# Exploring a minibinder for a Hymenobacter NAD(P)-binding domain-containing protein

The target is an NAD(P)-binding domain-containing protein from Hymenobacter.

Target sequence: MKIGIIGTGPVGGSLAKNLAALGHQVKVTNTRQPTELARKAQELGASPATLPDVVQDVDLVFIAVPFKVLAEFPKDLFRSLPPR

Starting binder sequence: MLVYSKKTGNFYTLEMRKRKGKKPYAEIYDPNGKLIFEVPDSDESYILLDAAIAIDVYEEVVLNQ

The two are predicted to dock like this:
């Protein structure tokens, strides 16, 4: 299973770590601190991704950020489907 | 917490519930607010993993039928 996780806080980070430890492909993004994302992803056993990339080529996306952060996302982030 | 499925385009709501003296459990709601699954009491991280599996199974078995 391929999993995208938006947010590397306590909830999203713990989820990413556990999913990766079980052998799932996990991508994580952090919309607030992109320069530290690669280090954080490595600690979790997950792959760093941009916000648009974290929702591509995955089966599920977990949205582990407060609603006010979610409101700042591009309006079409989840409505962008793979090419027809 | 919201969980988005790329297969169906559905957003699911995952509600973590905590009770005194018990490990948390979770409820999963479909886009219409209907409860489709309760994840049994377990560690918080495993609840989230089980929720992901339950959504995938629900979409494969219930919705894909």
């Amino acid at each position: 299973m391929k999993i995208g996780i938006i947010g590397t806080g306590p909830v999203g980070g713990s989820l990413a770590k556990n999913l990766a430890a079980l052998g799932h492909q996990v991508k994580v993004t952090n919309t607030r601190q992109p320069t530290e994302l690669a280090r954080k992803a490595q600690e979790l056993g997950a792959s760093p991704a941009t916000l648009p990339d974290v929702v591509q080529d995955v089966d599920l996306v977990f949205i582990a950020v407060p609603f006010k952060v979610l409101a700042e996302f591009p309006k079409d982030l989840f409505r962008s489907l793979p090419p027809r | 917490m919201l969980v988005y499925s790329k297969k169906t385009g559905n957003f699911y709501t995952l509600e973590m519930r905590k009770r005194k003296g018990k490990k948390p459990y979770a409820e999963i709601y479909d886009p219409n607010g209907k409860l489709i699954f309760e994840v049994p009491d377990s560690d918080e991280s495993y609840i989230l993993l089980d929720a992901a599996i339950a959504i995938d199974v629900y979409e494969e078995v219930v919705l894909n039928q």

All structures and binding outcomes here are computed predictions, and none comes from an assay.

## 1. M1→F and K6→L

Swapping M1→F and K6→L in the starting binder, our first template, is predicted to diminish binding. In the binder's first strand, F1 rests against target V11 and A64, which methionine only grazed. In the following loop, L6 gains target L81 but loses the lysine's hydrogen bond to the backbone of target V55. The added nonpolar contact may not repay that loss, though either swap could be responsible.

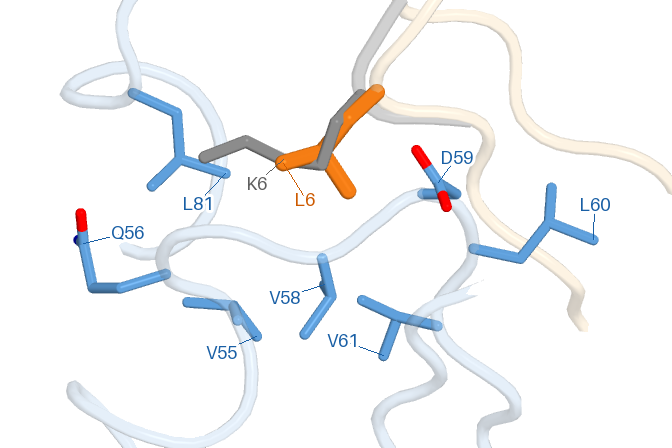
K6→L near target V55, V58, D59 and L81, with the old side chain gray, the new one orange and target residues blue. Throughout, dashed lines are the polar contacts of just the one model drawn; the discussion ignores those that don't recur across predictions.

## 2. K6→P and M16→L

The mutant with K6→P and M16→L is predicted to boost binding and becomes the template. The binder's loop changes partners: P6 leaves target V55, V58 and D59, and both P6 and K7 form backbone hydrogen bonds to target R79. Binder Y4 also bonds to the R79 backbone, and binder L2 reaches target P83. Proline restricts the backbone and may favor this arrangement. Position 16, in the second strand, has no stable target contact either way, but could contribute indirectly.

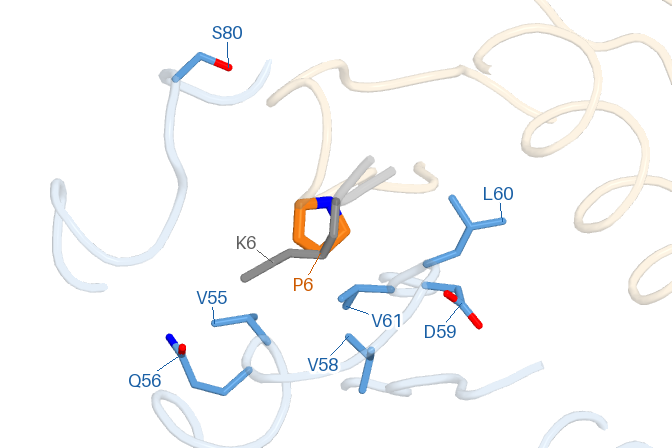
K6→P beside target V55, V58, D59 and S80.

## 3. L2→K, Y4→H and F11→E

Together, L2→K, Y4→H and F11→E are expected to hurt greatly, and the mutant cannot be placed reliably on the target. In the template, these strand residues cover a nonpolar surface that includes target V61, I63, F78 and P83. Charged or polar replacements probably suit it poorly, since burying them means stripping away their water.

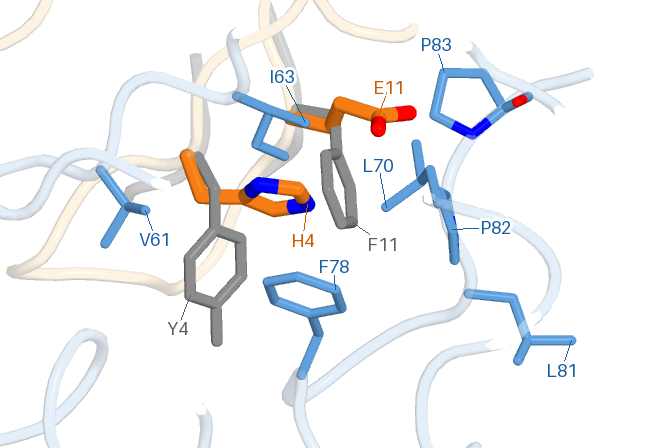
Y4→H and F11→E, with the mutant overlaid on the template's pose, near target V61, I63, F78 and L81.

## 4. Y4→K and F11→L

Combining Y4→K with F11→L is computed to be strongly unfavorable. Binder K4 keeps the backbone pairing with target V61, but loses the packing against it and the bond to target R79. Binder F11 spanned target I63, F78, L81, P82 and P83, whereas leucine merely brushes I63. A nonpolar side chain alone seems insufficient to cover this broad patch.

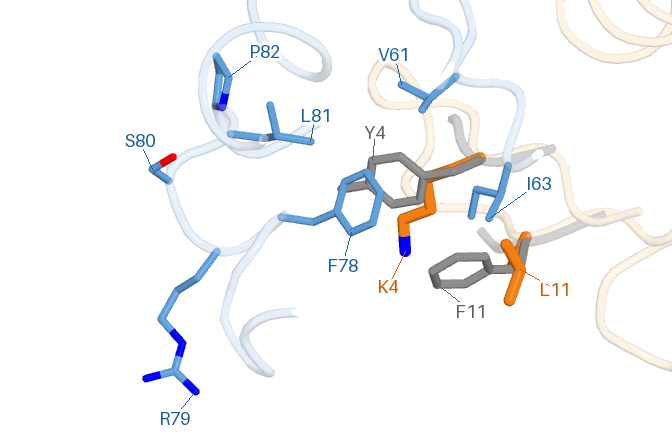
Y4→K and F11→L facing target V61, I63, F78 and R79.

## 5. P6→L and F11→L

Binding is predicted to diminish with P6→L and F11→L. Binder L6 exchanges the bond to target R79 for contacts with target V58 and D59, while L11 again leaves most of the phenylalanine's patch uncovered. The drop is smaller than in the previous mutant, hinting that Y4 matters, although the comparison also differs at position 6.

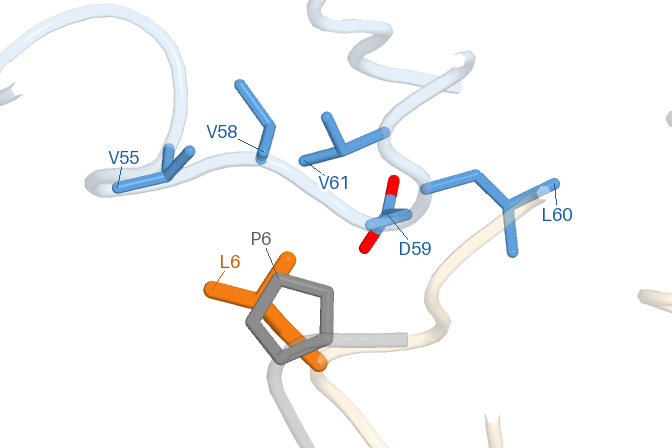
P6→L next to target V58 and D59.

## 6. Y4→L, P6→K and F11→M

The swaps Y4→L, P6→K and F11→M are expected to hurt. Binder L4 lies against target F78 and L81 but has no hydroxyl to offer R79. Binder K6 returns to target V55, V58 and D59, and M11 retains only target I63. Flexible aliphatic chains appear to be poor substitutes for the aromatic rings, though their cost cannot be separated from that of removing proline.

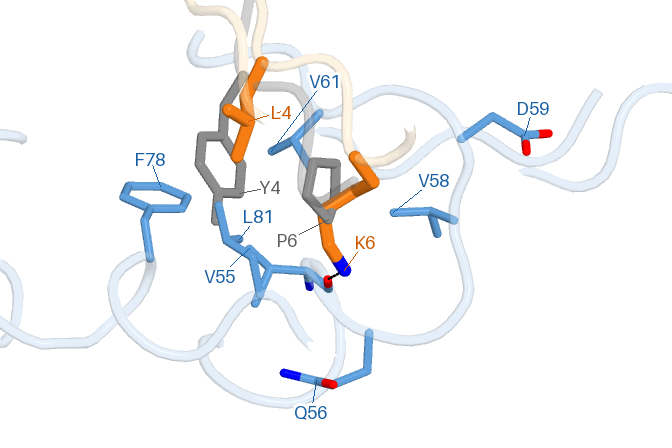
P6→K and Y4→L among target V55, D59, V61, F78 and L81.

## 7. L49→V

On its own, L49→V is computed to be favorable, and the template takes it up. This position in the binder's helix faces a target helix. Leucine touched target L19 and H24; valine touches L19 and L22, and nearby binder Y46 gains target N18. The shorter side chain may let the helices settle together more snugly.

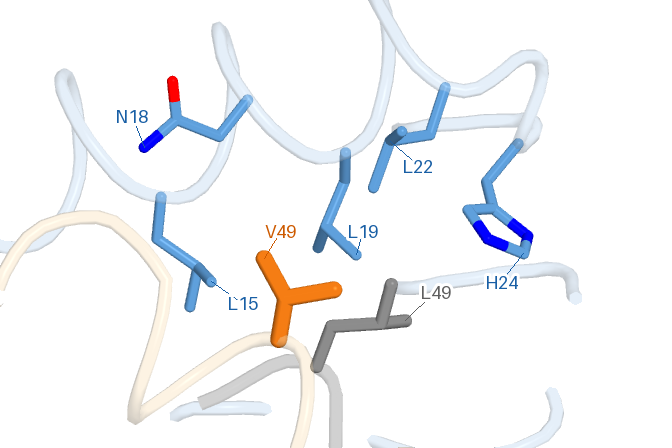
L49→V opposite target N18, L19, L22 and H24.

## 8. K7→M and F11→K

A mutant carrying K7→M and F11→K is predicted to diminish binding sharply. Binder M7 loses the loop's backbone bond to target R79, and K11 finds no lasting partner. The nonpolar patch around target I63 and F78 offers little to a charged lysine, so losing the ring is a plausible cause, with the loop swap perhaps adding to it.

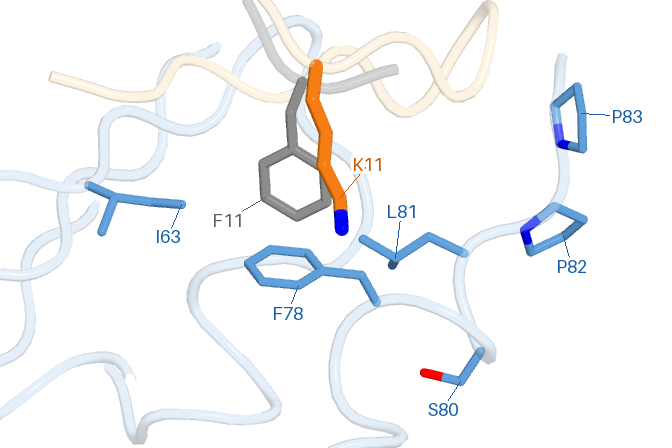
F11→K near target I63, F78, L81, P82 and P83.

## 9. E15→V

The single swap E15→V is expected to hurt. Neither residue at this second-strand position holds a contact with the target, yet binder Y4 and P6 lose their bonds to target R79, and binder L2 leaves target P83. The effect seems indirect, and the contacts do not reveal its cause.

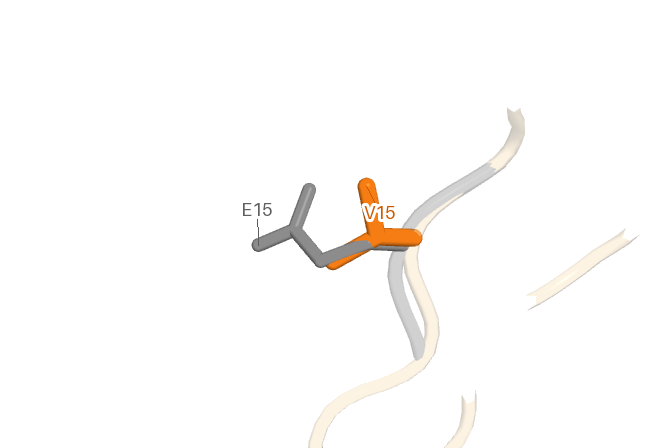
E15→V, with no target residue near enough to draw.

## 10. S42→P, Y46→F and E60→K

Introducing S42→P, Y46→F and E60→K is predicted to boost binding, and all three pass into the template. In the binder's helix, F46 keeps target N18 and adds L22, a suitable neighbor for a ring without a hydroxyl. Binder positions 42, in a loop, and 60, in the helix, stay clear of the target but could influence the fold or overall charge. No one swap can be credited.

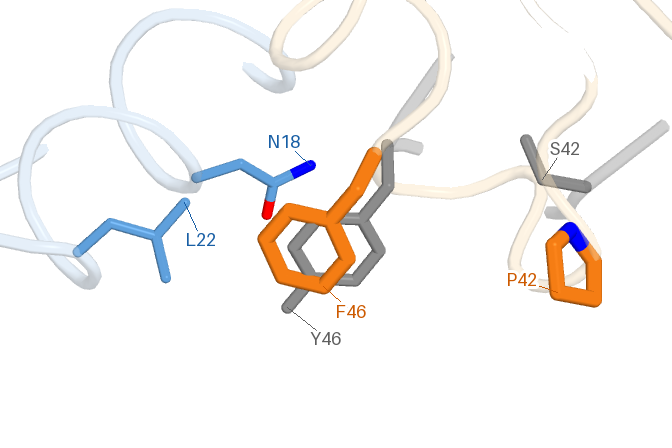
Y46→F and S42→P, shown with target N18 and L22.

## 11. M1→E and K7→E

The pair M1→E and K7→E is computed to be highly unfavorable. Binder M1 nestled against target V11 and F62, while glutamate makes only glancing contacts there. Binder E7 loses the bond to target R79, as do Y4 and P6. A carboxylate probably fits the nonpolar site at position 1 badly, but the disturbed loop may matter as much.

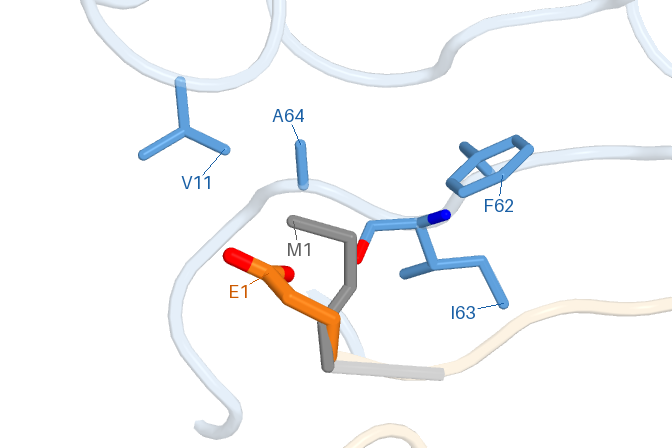
M1→E beside target V11, F62, I63 and A64.

## 12. K7→W and L14→F

Making K7→W and L14→F is expected to hurt substantially. Binder W7 hydrogen-bonds to target D59 and lies against D59 and R84, but the bonds from binder residues 4, 6 and 7 to target R79 disappear. In the second strand, F14 loses leucine's faint contact with target F62. The bulky tryptophan may draw the loop away from a better arrangement, although F14 could also disturb the fold.

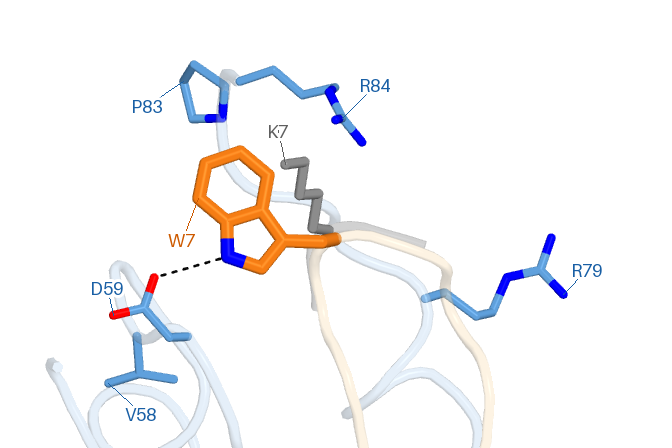
K7→W near target D59, R79 and R84.

## 13. M1→V and F11→Q

With M1→V and F11→Q, predicted binding diminishes steeply. Binder V1 only skims target V11 and F62, and Q11 hardly reaches target F78. Both swaps give up nonpolar coverage. Every replacement of F11 so far has accompanied a decline, which suggests that the ring is important, though it has never been swapped alone.

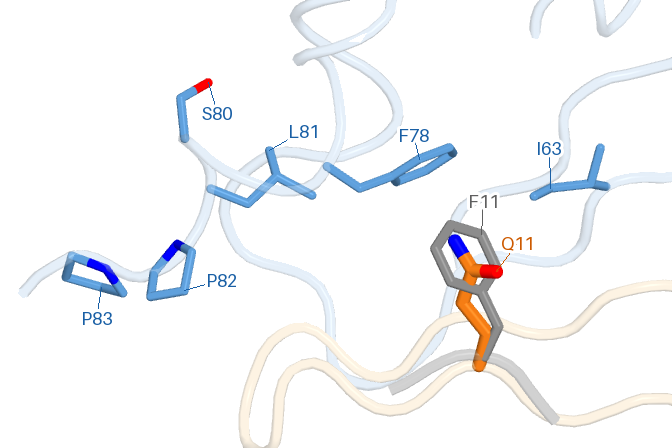
F11→Q facing target I63, F78, L81, P82 and P83.

## 14. L14→A and P40→E

The swaps L14→A and P40→E are expected to help, and this mutant becomes the template. Neither new residue, in the binder's second and fourth strands, contacts the target steadily. Elsewhere, binder M1 gains target A64 and binder L48 gains target F62. Trimming L14, which only grazed F62, may make room for closer packing, but the contribution of E40 is unresolved.

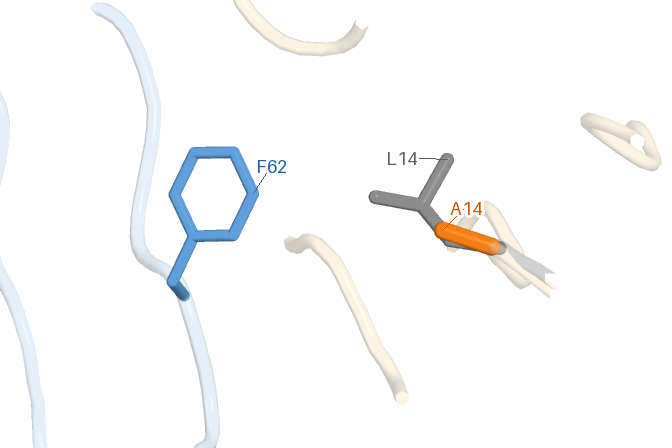
L14→A near target F62.

## 15. L2→P, S5→A and D56→E

Taken together, L2→P, S5→A and D56→E are computed to be very unfavorable. Binder P2 keeps a backbone bond to target I63 but loses P83; proline also lacks an amide hydrogen and generally suits strands poorly. Binder A5 remains as marginal a contact as serine was. In the helix, the longer E56 now presses against target D59, possibly worsening an existing repulsion between negative charges.

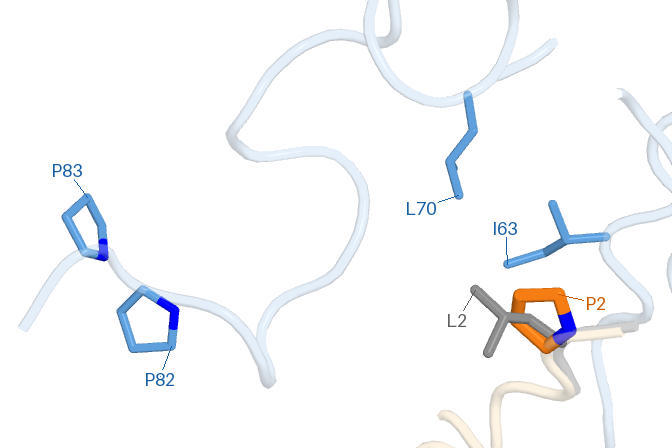
L2→P beside target I63, L70, P82 and P83.

## 16. L2→F and P6→Q

A large drop in binding is predicted for L2→F with P6→Q. Binder F2 stays on target I63 but trades P83 for L70. Binder Q6 bonds to target D59 and S80, while binder residues 4, 6 and 7 lose target R79, and binder G9 loses its backbone bond to S80. As with the other replacements of P6, the loop switches toward D59, which may be the poorer arrangement.

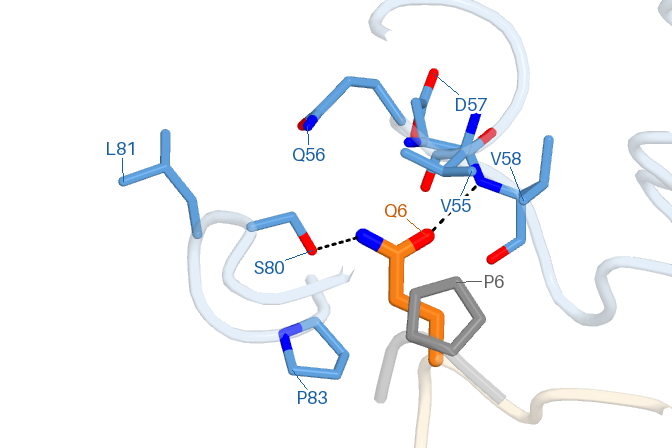
P6→Q near target V58, S80 and L81.

## 17. F46→M

The swap F46→M is computed to be about neutral, so the template keeps F46. From the binder's helix, methionine still reaches target N18 but no longer L22. That contact therefore seems dispensable, a caution against attributing the gain in mutant 10 to it.

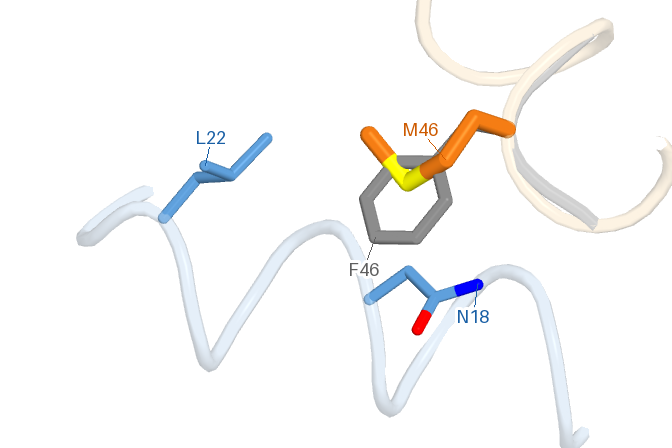
F46→M opposite target N18 and L22.

## 18. V3→A and Y4→K

Pairing V3→A with Y4→K is expected to hurt severely. Binder A3 retains target F62 but falls short of L60. Binder K4 again keeps its backbone pairing with target V61 while losing the packing there and the bond to target R79. Strand hydrogen bonds apparently need support from well-fitted side chains on both faces.

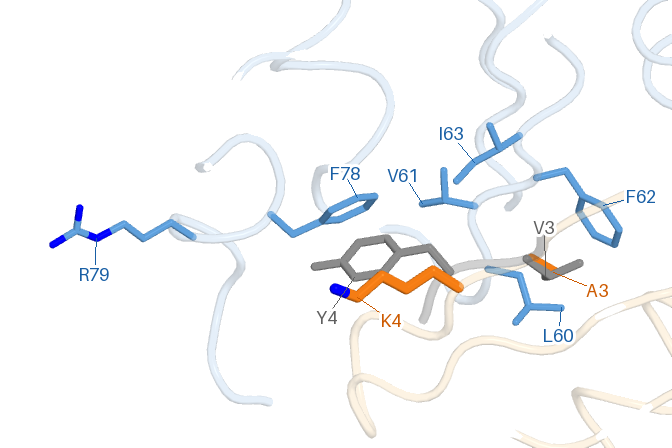
Y4→K and V3→A along target L60, V61, F62 and R79.

## 19. V3→F

Predicted binding is essentially unchanged by V3→F, and the template keeps valine. The ring meets the same target residues, L60 and F62. Binder K60 gains a salt bridge to target D59, while binder M1, F46 and L48 lose some packing. The site seems to accept extra bulk, with gains and losses roughly cancelling.

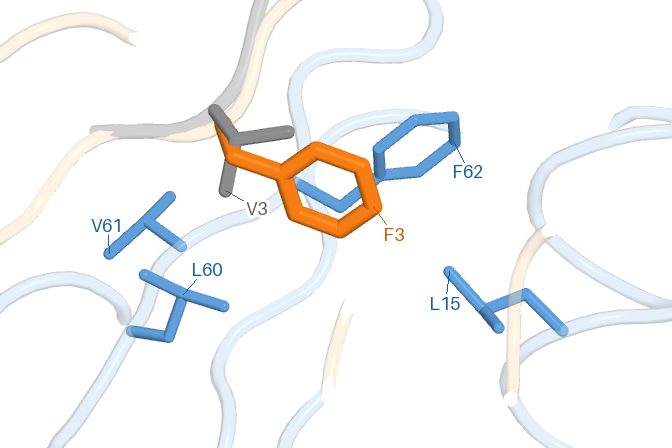
V3→F against target L60 and F62.

## What the predictions favor

The best design is mutant 14, which carries K6→P, L14→A, M16→L, P40→E, S42→P, Y46→F, L49→V and E60→K. It is predicted to bind far better than the starting design, with a confidently modelled interface.

Final binder sequence: MLVYSPKTGNFYTAELRKRKGKKPYAEIYDPNGKLIFEVEDPDESFILVDAAIAIDVYEKVVLNQ

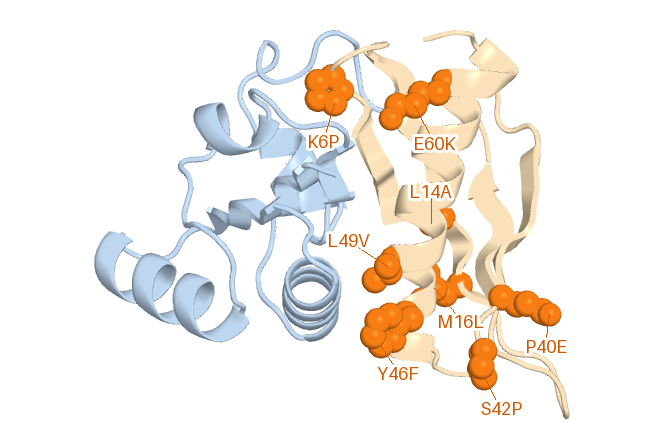
The whole final complex, with the target pale blue, the binder pale orange and side chains that differ from the start as orange spheres.

The predictions favor a binder strand whose residues 2 and 4 pair with the backbone of target I63 and V61. Nonpolar side chains support it: binder M1 on target V11, F62 and A64, L2 on I63 and P83, and valine or phenylalanine at position 3 on L60 and F62. Aromatic rings appear best at binder positions 4 and 11, with tyrosine on target V61 and F78 and phenylalanine spanning I63, F78 and L81 to P83. The favored binder loop contains P6 and K7 and, with G9, makes backbone bonds to target R79 and S80.

In the binder's helix, L48 and A52 help cover target F62, and compact valine is preferred to leucine at position 49, by target L19. Binder position 46 accepts phenylalanine or methionine. Away from the interface, glutamate is preferred to valine at binder position 15.

Although most were tested only in combination, the changes to avoid are charged or polar replacements at binder positions 1, 2, 4 and 11, loss of the rings at 4 and 11, proline within the pairing strand, swaps that pull the loop from target R79, and a longer acidic side chain beside target D59.